Biochemist: The target is a DUF5335 family protein from Cyclobacteriaceae, with this sequence: MGSRGKIENEHWQNKLKAFSSTNKGRMATIVALGMTIIENKAFNSVIYDPILKGNDLVLAVDGFVHMVNEPVEMYITQEFNDMVSILEILDQNGMTTFLKLL

The starting minibinder is: DELEKLIIEYVKASKALLKALDKGDEDDPEYVKEYKKAKKENKKAKKELYKVLKKASPHERIEFKEFIFYVFKKED

A model of the two together, with the target as the first chain:
Amino acid sequence: MGSRGKIENEHWQNKLKAFSSTNKGRMATIVALGMTIIENKAFNSVIYDPILKGNDLVLAVDGFVHMVNEPVEMYITQEFNDMVSILEILDQNGMTTFLKLL
Amino acid sequence: DELEKLIIEYVKASKALLKALDKGDEDDPEYVKEYKKAKKENKKAKKELYKVLKKASPHERIEFKEFIFYVFKKED
Repeated sequence: MGSRGKIENEHWQNKLKAFSSTNKGRMATIVALGMTIIENKAFNSVIYDPILKGNDLVLAVDGFVHMVNEPVEMYITQEFNDMVSILEILDQNGMTTFLKLL
Repeated sequence: DELEKLIIEYVKASKALLKALDKGDEDDPEYVKEYKKAKKENKKAKKELYKVLKKASPHERIEFKEFIFYVFKKED
């Protein structure tokens, strides 16, 4: 059964590291402002705060990165087979970015 | 036009950020410096693009989708 769950903030680095390792190579689409920014590119990684003193999330796919500044909440949607299908990021300005995996 | 210019700048800034990330050593002062510079430029480019996209007409939204897709295809 599919479900949407929040990733608690204290677990972002560890959970996203595992998320990246598990899902590397899946085809990804990134949606921001209700618009497709990147479509059908191989997923590489999601990195929270690569250099420590930022509050930034980096979404990396083959040949491109998209950055979400000041994330405040993150959610993972899992499909019926427990595969993650969506990473959802809400930022401090109330805008949502989606990483959709196929 | 202005939307196309903003898209080009955003893609350039995103690629520069990707290149900086590929160096990958947070203990290296040069990596940290390059990442911070690339992040700042990426954030600036994204902010300018988002200002236009938030107010985009339906035609401009279609134009965005077509042009950014074209820019990505050029990079095979």

Structural biologist: Every structure and binding effect here is a computational prediction, not a measurement.

Biochemist: Binder Arg61, in helix 3, lies against target Met35. How is the Arg61 to Lys mutant predicted to bind compared with the template, our starting design?

Structural biologist: It is predicted to bind more weakly. Lys61 finds no lasting contact and the binder shifts, so arginine's longer reach may help hold this particular pose.

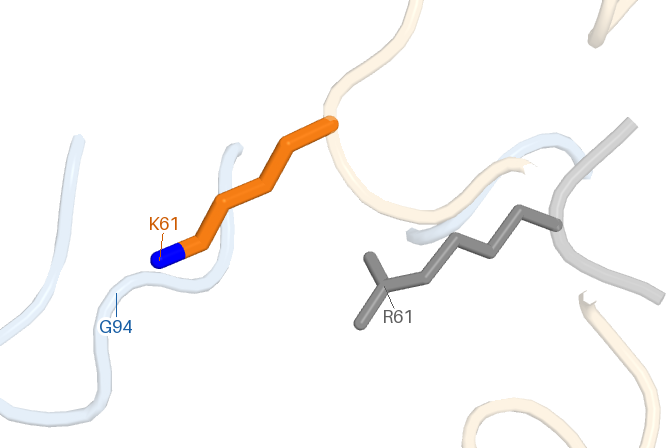
Arg61 to Lys near target Gly94, with the old binder overlaid on the new pose (old side chain gray, new orange, target blue). Each close-up shows one of several predicted models, with close polar atoms joined by dashes; some don't hold up in repeat predictions, and the text doesn't count them.

Biochemist: Binder Lys65 has no stable partner. Is weaker binding predicted for Lys65 to Ser?

Structural biologist: No, comparable binding is expected. Ser65 only grazes target Thr36, apparently too little to matter.

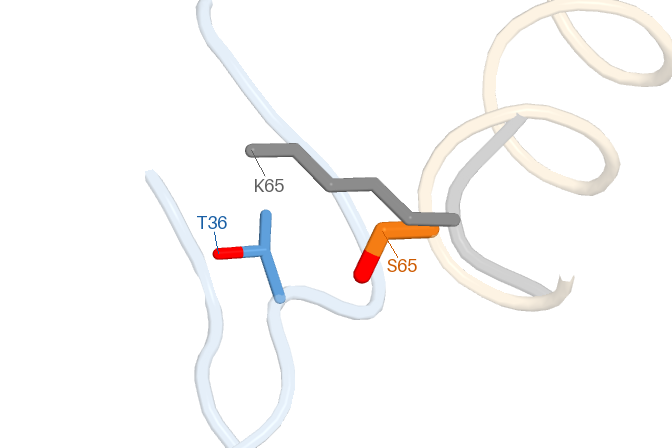
Lys65 to Ser beside target Thr36.

Biochemist: Take Leu18 to Lys, Tyr35 to Val, Lys39 to Gln and Phe72 to Tyr. On the target, Leu18 touches Gly63 through Val65; Tyr35, Pro50 and Ile51; Lys39, Asp56 and Met67; and Phe72, Ile38 and Phe64. Is this mutant expected to stick better?

Structural biologist: No, predicted binding is far worse. Gln39 loses the salt bridge to Asp56, Lys18 brings charge to a nonpolar patch, Val35 moves to target Lys53, and Tyr72 hydrogen-bonds to the target's Asp62 backbone. The blame can't be apportioned.

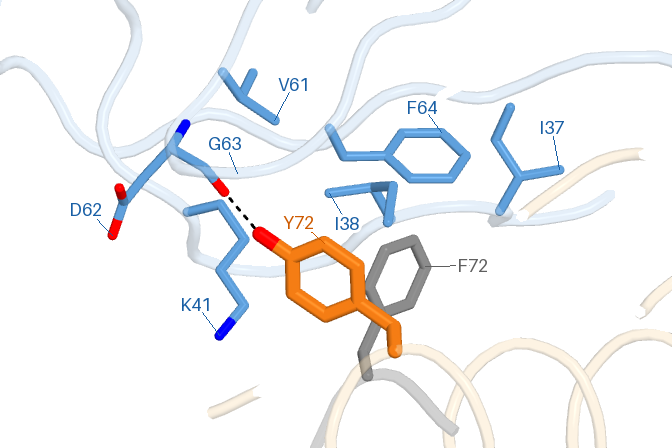
Phe72 to Tyr among target Ile38, Lys41, Asp62 and Phe64.

Biochemist: Binder Asn42, in helix 2, rests on target Met67. Would skipping Asn42 to Trp mean missing a better binder?

Structural biologist: No, predicted binding falls sharply. Trp42 adds target His66, but helix 1 loses contacts with target Pro50, Val58 and Phe64. The bulky ring may disturb how the helices sit.

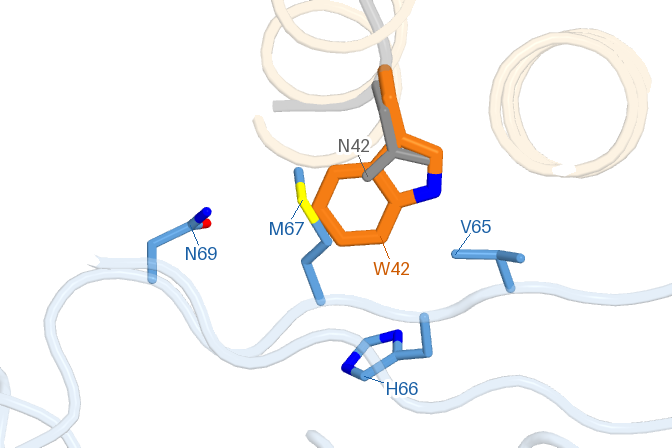
Asn42 to Trp beside target His66 and Met67.

Biochemist: Binder Lys43 touches target Asn69. How does Lys43 to Phe alter the interaction?

Structural biologist: It is greatly diminished in the prediction. Phe43 still meets Asn69, but helix 1 loses some contact with target Phe64. This polar spot probably prefers a flexible, positive side chain.

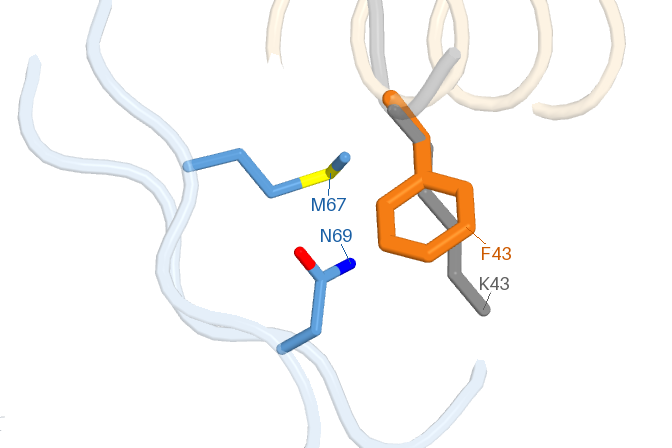
Lys43 to Phe near target Met67 and Asn69.

Biochemist: Binder Arg61 and Phe64 both cover target Met35, and that phenylalanine also reaches Ile37. How does Arg61 to Leu with Phe64 to Met compare?

Structural biologist: Weaker binding is predicted. Both replacements merely brush Met35, and the Ile37 contact goes. Thinner coverage of that hydrophobic strand is a plausible cause.

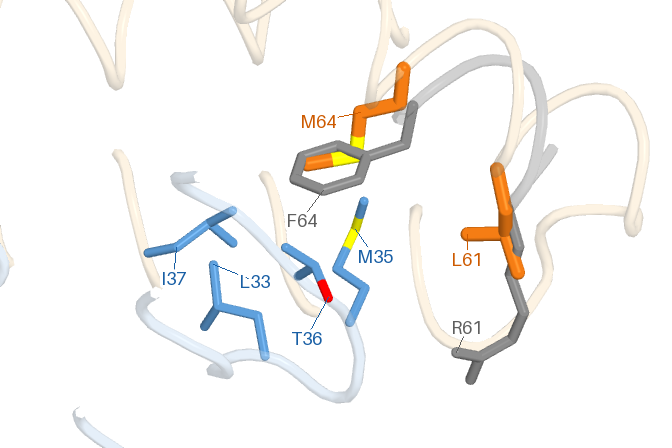
Arg61 to Leu and Phe64 to Met over target Met35 and Ile37.

Biochemist: Consider Leu18 to Trp, Lys19 to Arg, Tyr50 to Phe and Lys65 to Ser. Leu18 meets target Gly63 through Val65, Tyr50 touches target Leu33 and hydrogen-bonds to His66, and neither lysine has a regular partner. Is weaker binding predicted here?

Structural biologist: No, better binding is expected, and this mutant becomes the template. Trp18 spreads across target Asn44 and Ala60 through Val65. Phe50 gives up the hydrogen bond but nestles among target Ala32, Leu33, His66 and Met95. Arg19 and Ser65 stay unengaged. Broader aromatic packing probably helps, though neither ring is tested alone.

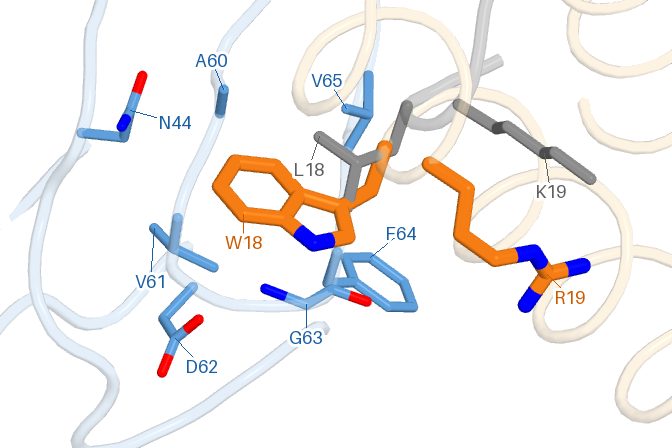
Leu18 to Trp and Lys19 to Arg, with target Asn44 and Ala60 through Val65.

Biochemist: Binder Phe72 now contacts target Ile38, Lys41 and Phe64. Does Phe72 to Tyr alone improve predicted binding?

Structural biologist: No, predicted binding worsens. Tyr72 loses Ile38, and a backbone hydrogen bond between binder Ser14 and target Val65 disappears. The hydroxyl may fit poorly in this largely nonpolar site.

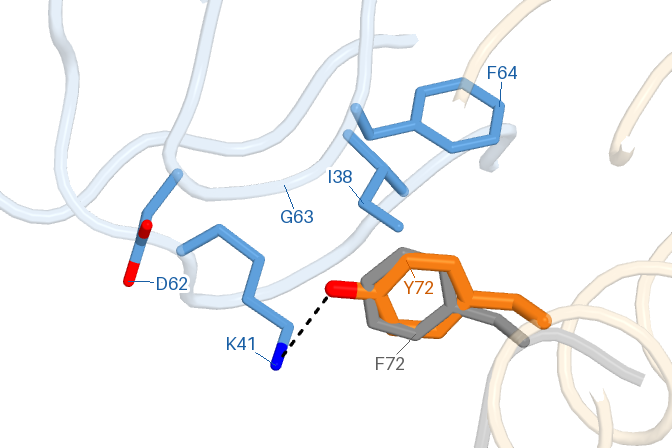
Phe72 to Tyr near target Ile38, Lys41 and Phe64.

Biochemist: Binder Lys43 now forms a salt bridge with target Asp56 and touches Asn69. Would leaving out Lys43 to Arg forfeit a better binder?

Structural biologist: No, it is predicted to bind about the same. Arg43 keeps the salt bridge, so either positive residue seems to serve. The template keeps lysine.

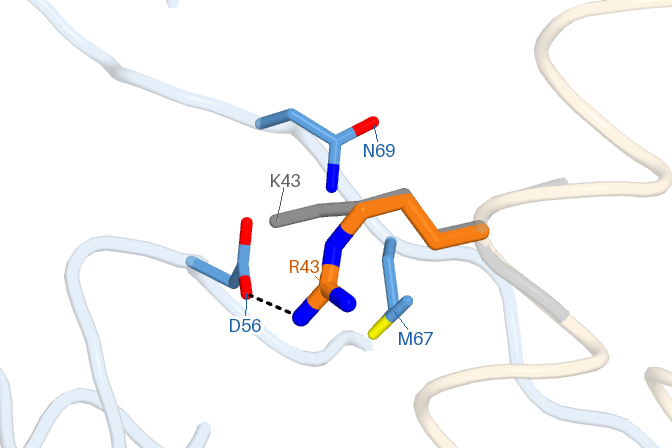
Lys43 to Arg near target Asp56 and Asn69.

Biochemist: Lys43 has those same partners, while binder Arg61 touches target Met35 and hydrogen-bonds to the Leu33 backbone. What does Lys43 to Ser with Arg61 to Tyr do?

Structural biologist: The modelled interaction is much diminished. Ser43 hydrogen-bonds to Asn69 and Tyr61 stays on Met35, but the salt bridge and the bond to Leu33 are gone. Either loss could matter.

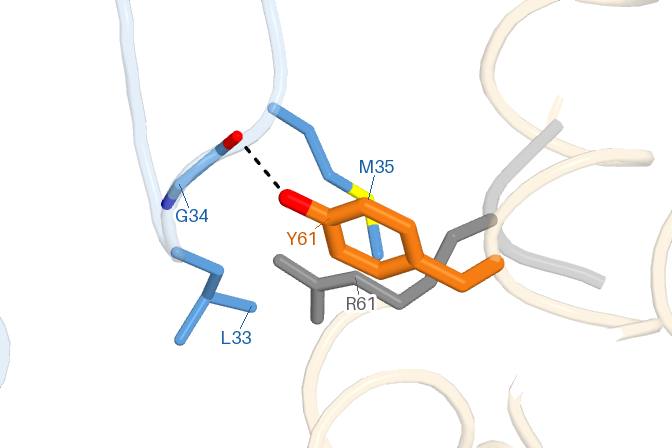
Arg61 to Tyr beside target Leu33, Gly34 and Met35.

Biochemist: Binder Lys15 skims target Gly63, and Lys43 pairs with Asp56. How does Lys15 to Ile with Lys43 to Arg compare?

Structural biologist: It is predicted to bind more tightly, and both substitutions enter the template. Arg43 retains the salt bridge, and Ile15 still only skims Gly63. Since Arg43 alone was neutral, Ile15 likely contributes, but the contacts don't show how.

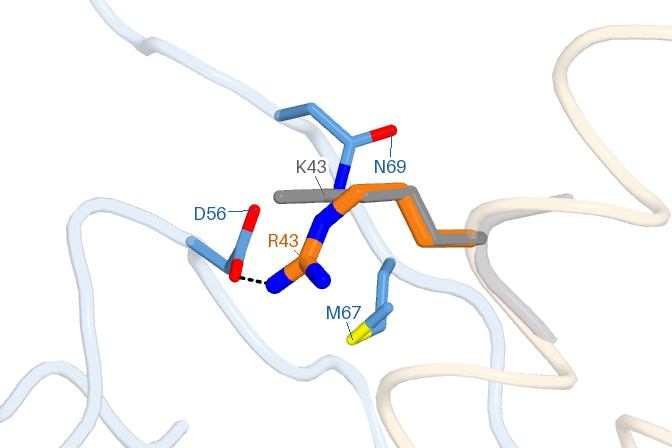
Lys43 to Arg with target Asp56, Met67 and Asn69.

Biochemist: Binder Leu49, in helix 2, has no persistent target contact. Is weaker binding expected from Leu49 to Phe?

Structural biologist: No, stronger binding is predicted, making this the template. Phe49 reaches target Met35, and binder Leu53 and Arg61 gain contact with target Leu33. The larger ring probably fills a gap over this hydrophobic patch.

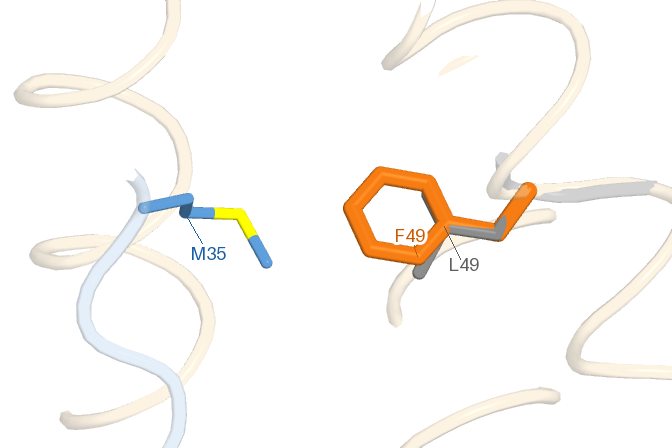
Leu49 to Phe beside target Met35.

Biochemist: Binder Asp27 sits in a loop without a target partner, while Arg61 engages target Leu33 and Met35. Does Asp27 to Gly with Arg61 to Lys help?

Structural biologist: No, predicted binding stays roughly level. Gly27 remains unengaged, and Lys61 preserves both the Met35 contact and the hydrogen bond to Leu33.

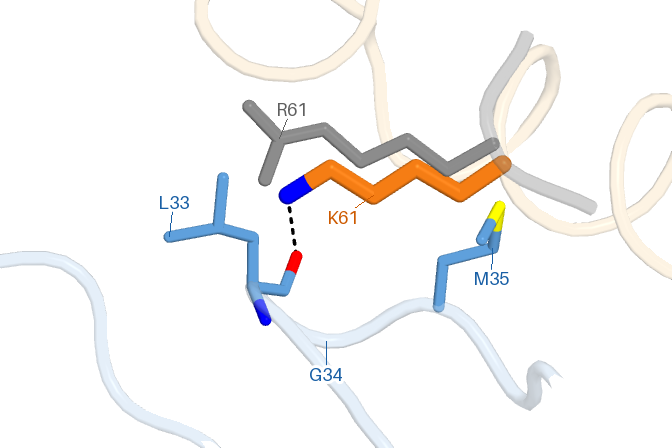
Arg61 to Lys near target Leu33 and Met35.

Biochemist: Binder Lys54 touches target Met95, and Phe72 meets target Ile38, Lys41, Gly63 and Phe64. Would we miss a better binder by dropping Lys54 to Ile with Phe72 to Val?

Structural biologist: No, predicted binding declines steeply. Ile54 switches to target Leu33, and Val72 holds only Phe64. Valine is probably too small for that site, though the substitutions aren't separated.

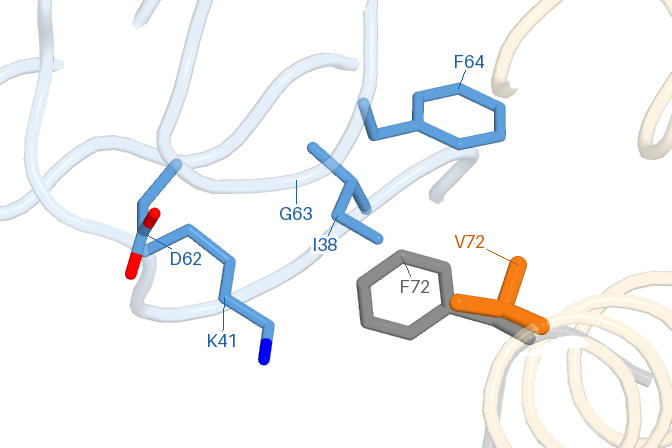
Phe72 to Val near target Ile38, Lys41 and Phe64.

Biochemist: With Arg61 on target Leu33 and Met35, how does Arg61 to Lys alone alter this template's interaction?

Structural biologist: It is essentially unaltered in the prediction. Lys61 keeps the backbone hydrogen bond and the Met35 contact. Unlike the starting design, this template may be anchored well enough elsewhere to keep lysine in place.

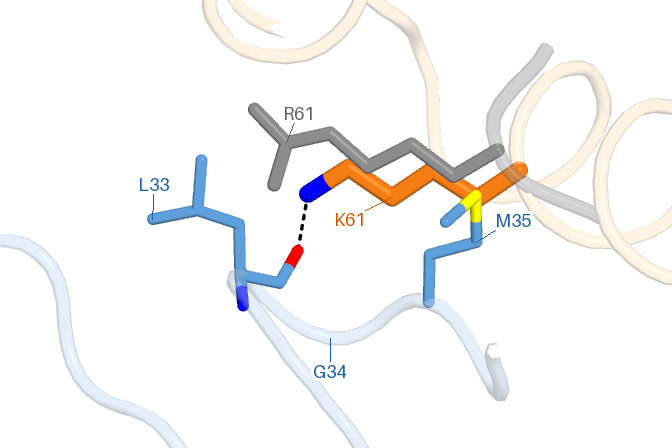
Arg61 to Lys beside target Leu33, Gly34 and Met35.

Biochemist: Take Tyr35 to Asp, Lys36 to Ile, Lys54 to Pro and Arg61 to Trp. On the target, Tyr35 touches Lys53; Lys36, the Leu52 backbone; Lys54, Met95; and Arg61, Leu33 and Met35. How does this mutant compare?

Structural biologist: Far weaker binding is predicted. Ile36 and Pro54 disengage, Asp35 and Trp61 make only glancing contacts, and binder Lys39 loses its salt bridge to target Asp56. Proline may also distort helix 2, but no single cause is isolated.

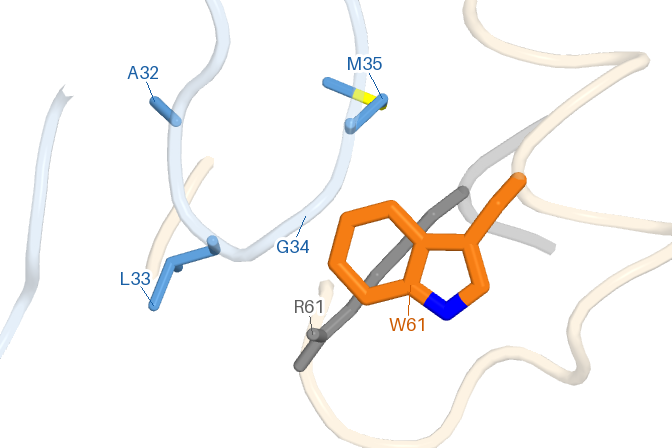
Arg61 to Trp near target Ala32 through Met35.

Biochemist: Binder Phe69, in helix 3, has no consistent target partner. Is Phe69 to Ala predicted to weaken binding?

Structural biologist: No, similar binding is expected. Ala69 is equally uninvolved, so the ring seems dispensable for the interface. The template stays as it is.

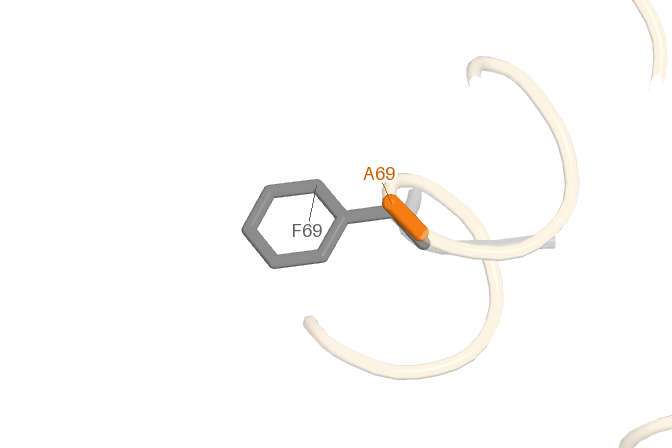
Phe69 to Ala, with no target residue close enough to draw.

Biochemist: Consider Lys54 to Ala, Arg61 to Lys, Ser65 to Lys and Phe72 to Glu. On the target, Lys54 touches Met95; Arg61, Leu33 and Met35; Ser65 now hydrogen-bonds to the Thr36 backbone; and Phe72 sits between Ile38 and Phe64. Is the binder expected to stick better?

Structural biologist: No, predicted binding is much worse. The binder shifts, both new lysines lack partners, and Ala54 and Glu72 just brush target Met35 and Gly34, respectively. Replacing a well-packed ring with a charge is a likely contributor.

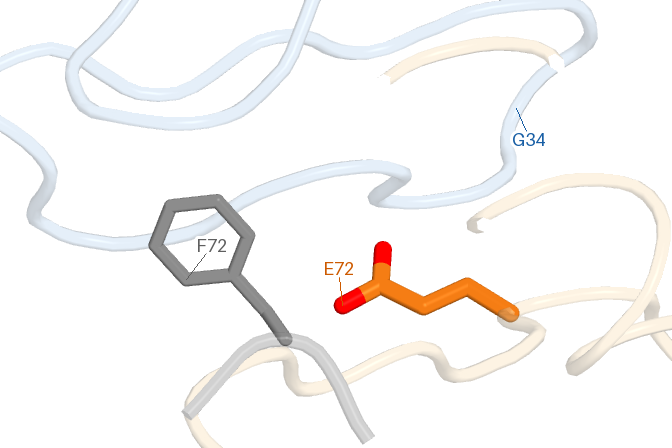
Phe72 to Glu near target Gly34, with the old binder overlaid on the new pose.

Biochemist: What about Ser14 to Phe, Tyr35 to His, Lys39 to Arg and Lys46 to Leu? On the target, Ser14 hydrogen-bonds to the Val65 backbone, Tyr35 touches Lys53, Lys39 pairs with Asp56, and Lys46 hydrogen-bonds to Asn69 and the Met67 backbone. Would omitting this mutant cost a better binder?

Structural biologist: No, predicted binding drops drastically, and the binder's placement is too uncertain to read contacts. Phe14 and Leu46 can't make the old side-chain hydrogen bonds, and Phe14 may crowd the strand, but that is conjecture.

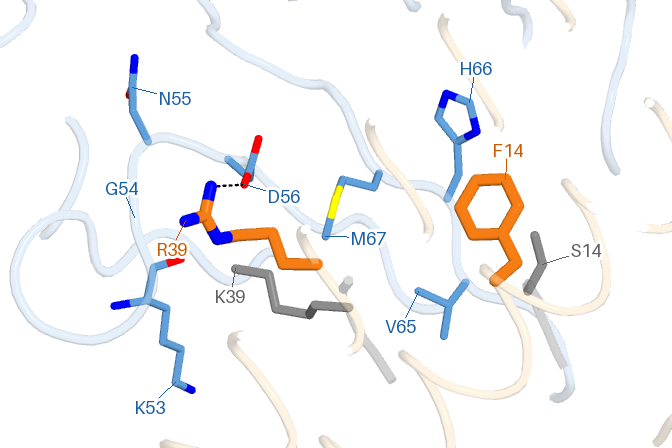
Ser14 to Phe and Lys39 to Arg, with target Lys53 through Asp56 and Val65 through Met67.

Biochemist: Which design is best overall?

Structural biologist: The template carrying Lys15 to Ile, Leu18 to Trp, Lys19 to Arg, Lys43 to Arg, Leu49 to Phe, Tyr50 to Phe and Lys65 to Ser. It is predicted to bind far better than the start, with a confidently modelled interface. Its sequence is: DELEKLIIEYVKASIALWRALDKGDEDDPEYVKEYKKAKKENRKAKKEFFKVLKKASPHERIEFSEFIFYVFKKED

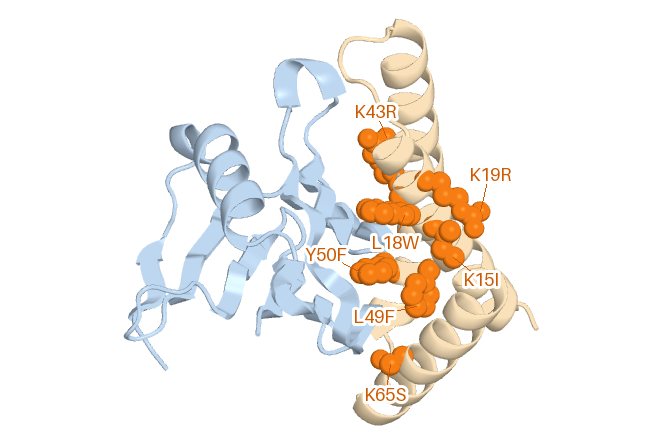
The final complex, target pale blue and binder pale orange, with side chains that differ from the start as orange spheres.

Biochemist: What does this target want from a binder?

Structural biologist: The predictions favor broad aromatic coverage of its exposed strands: binder Trp18 across target Ala60 through Val65, Phe49 and Phe50 over target Met35 and Leu33, and Phe72 between target Ile38 and Phe64. They also favor lysine or arginine at binder position 43, joining Lys39 at target Asp56, and at position 61, where arginine is the safer choice. Binder Ser14 and Lys46 supply hydrogen bonds to the target's backbone and seem worth preserving, although neither is tested alone.

Extra bulk appears to pay only where there is nonpolar surface to cover. The predictions disfavor large rings at binder positions 42 and 43 and a hydroxyl on the ring at 72. Mutants that shrink or charge position 72, or lose a salt bridge to target Asp56, also fare poorly, though always alongside other substitutions.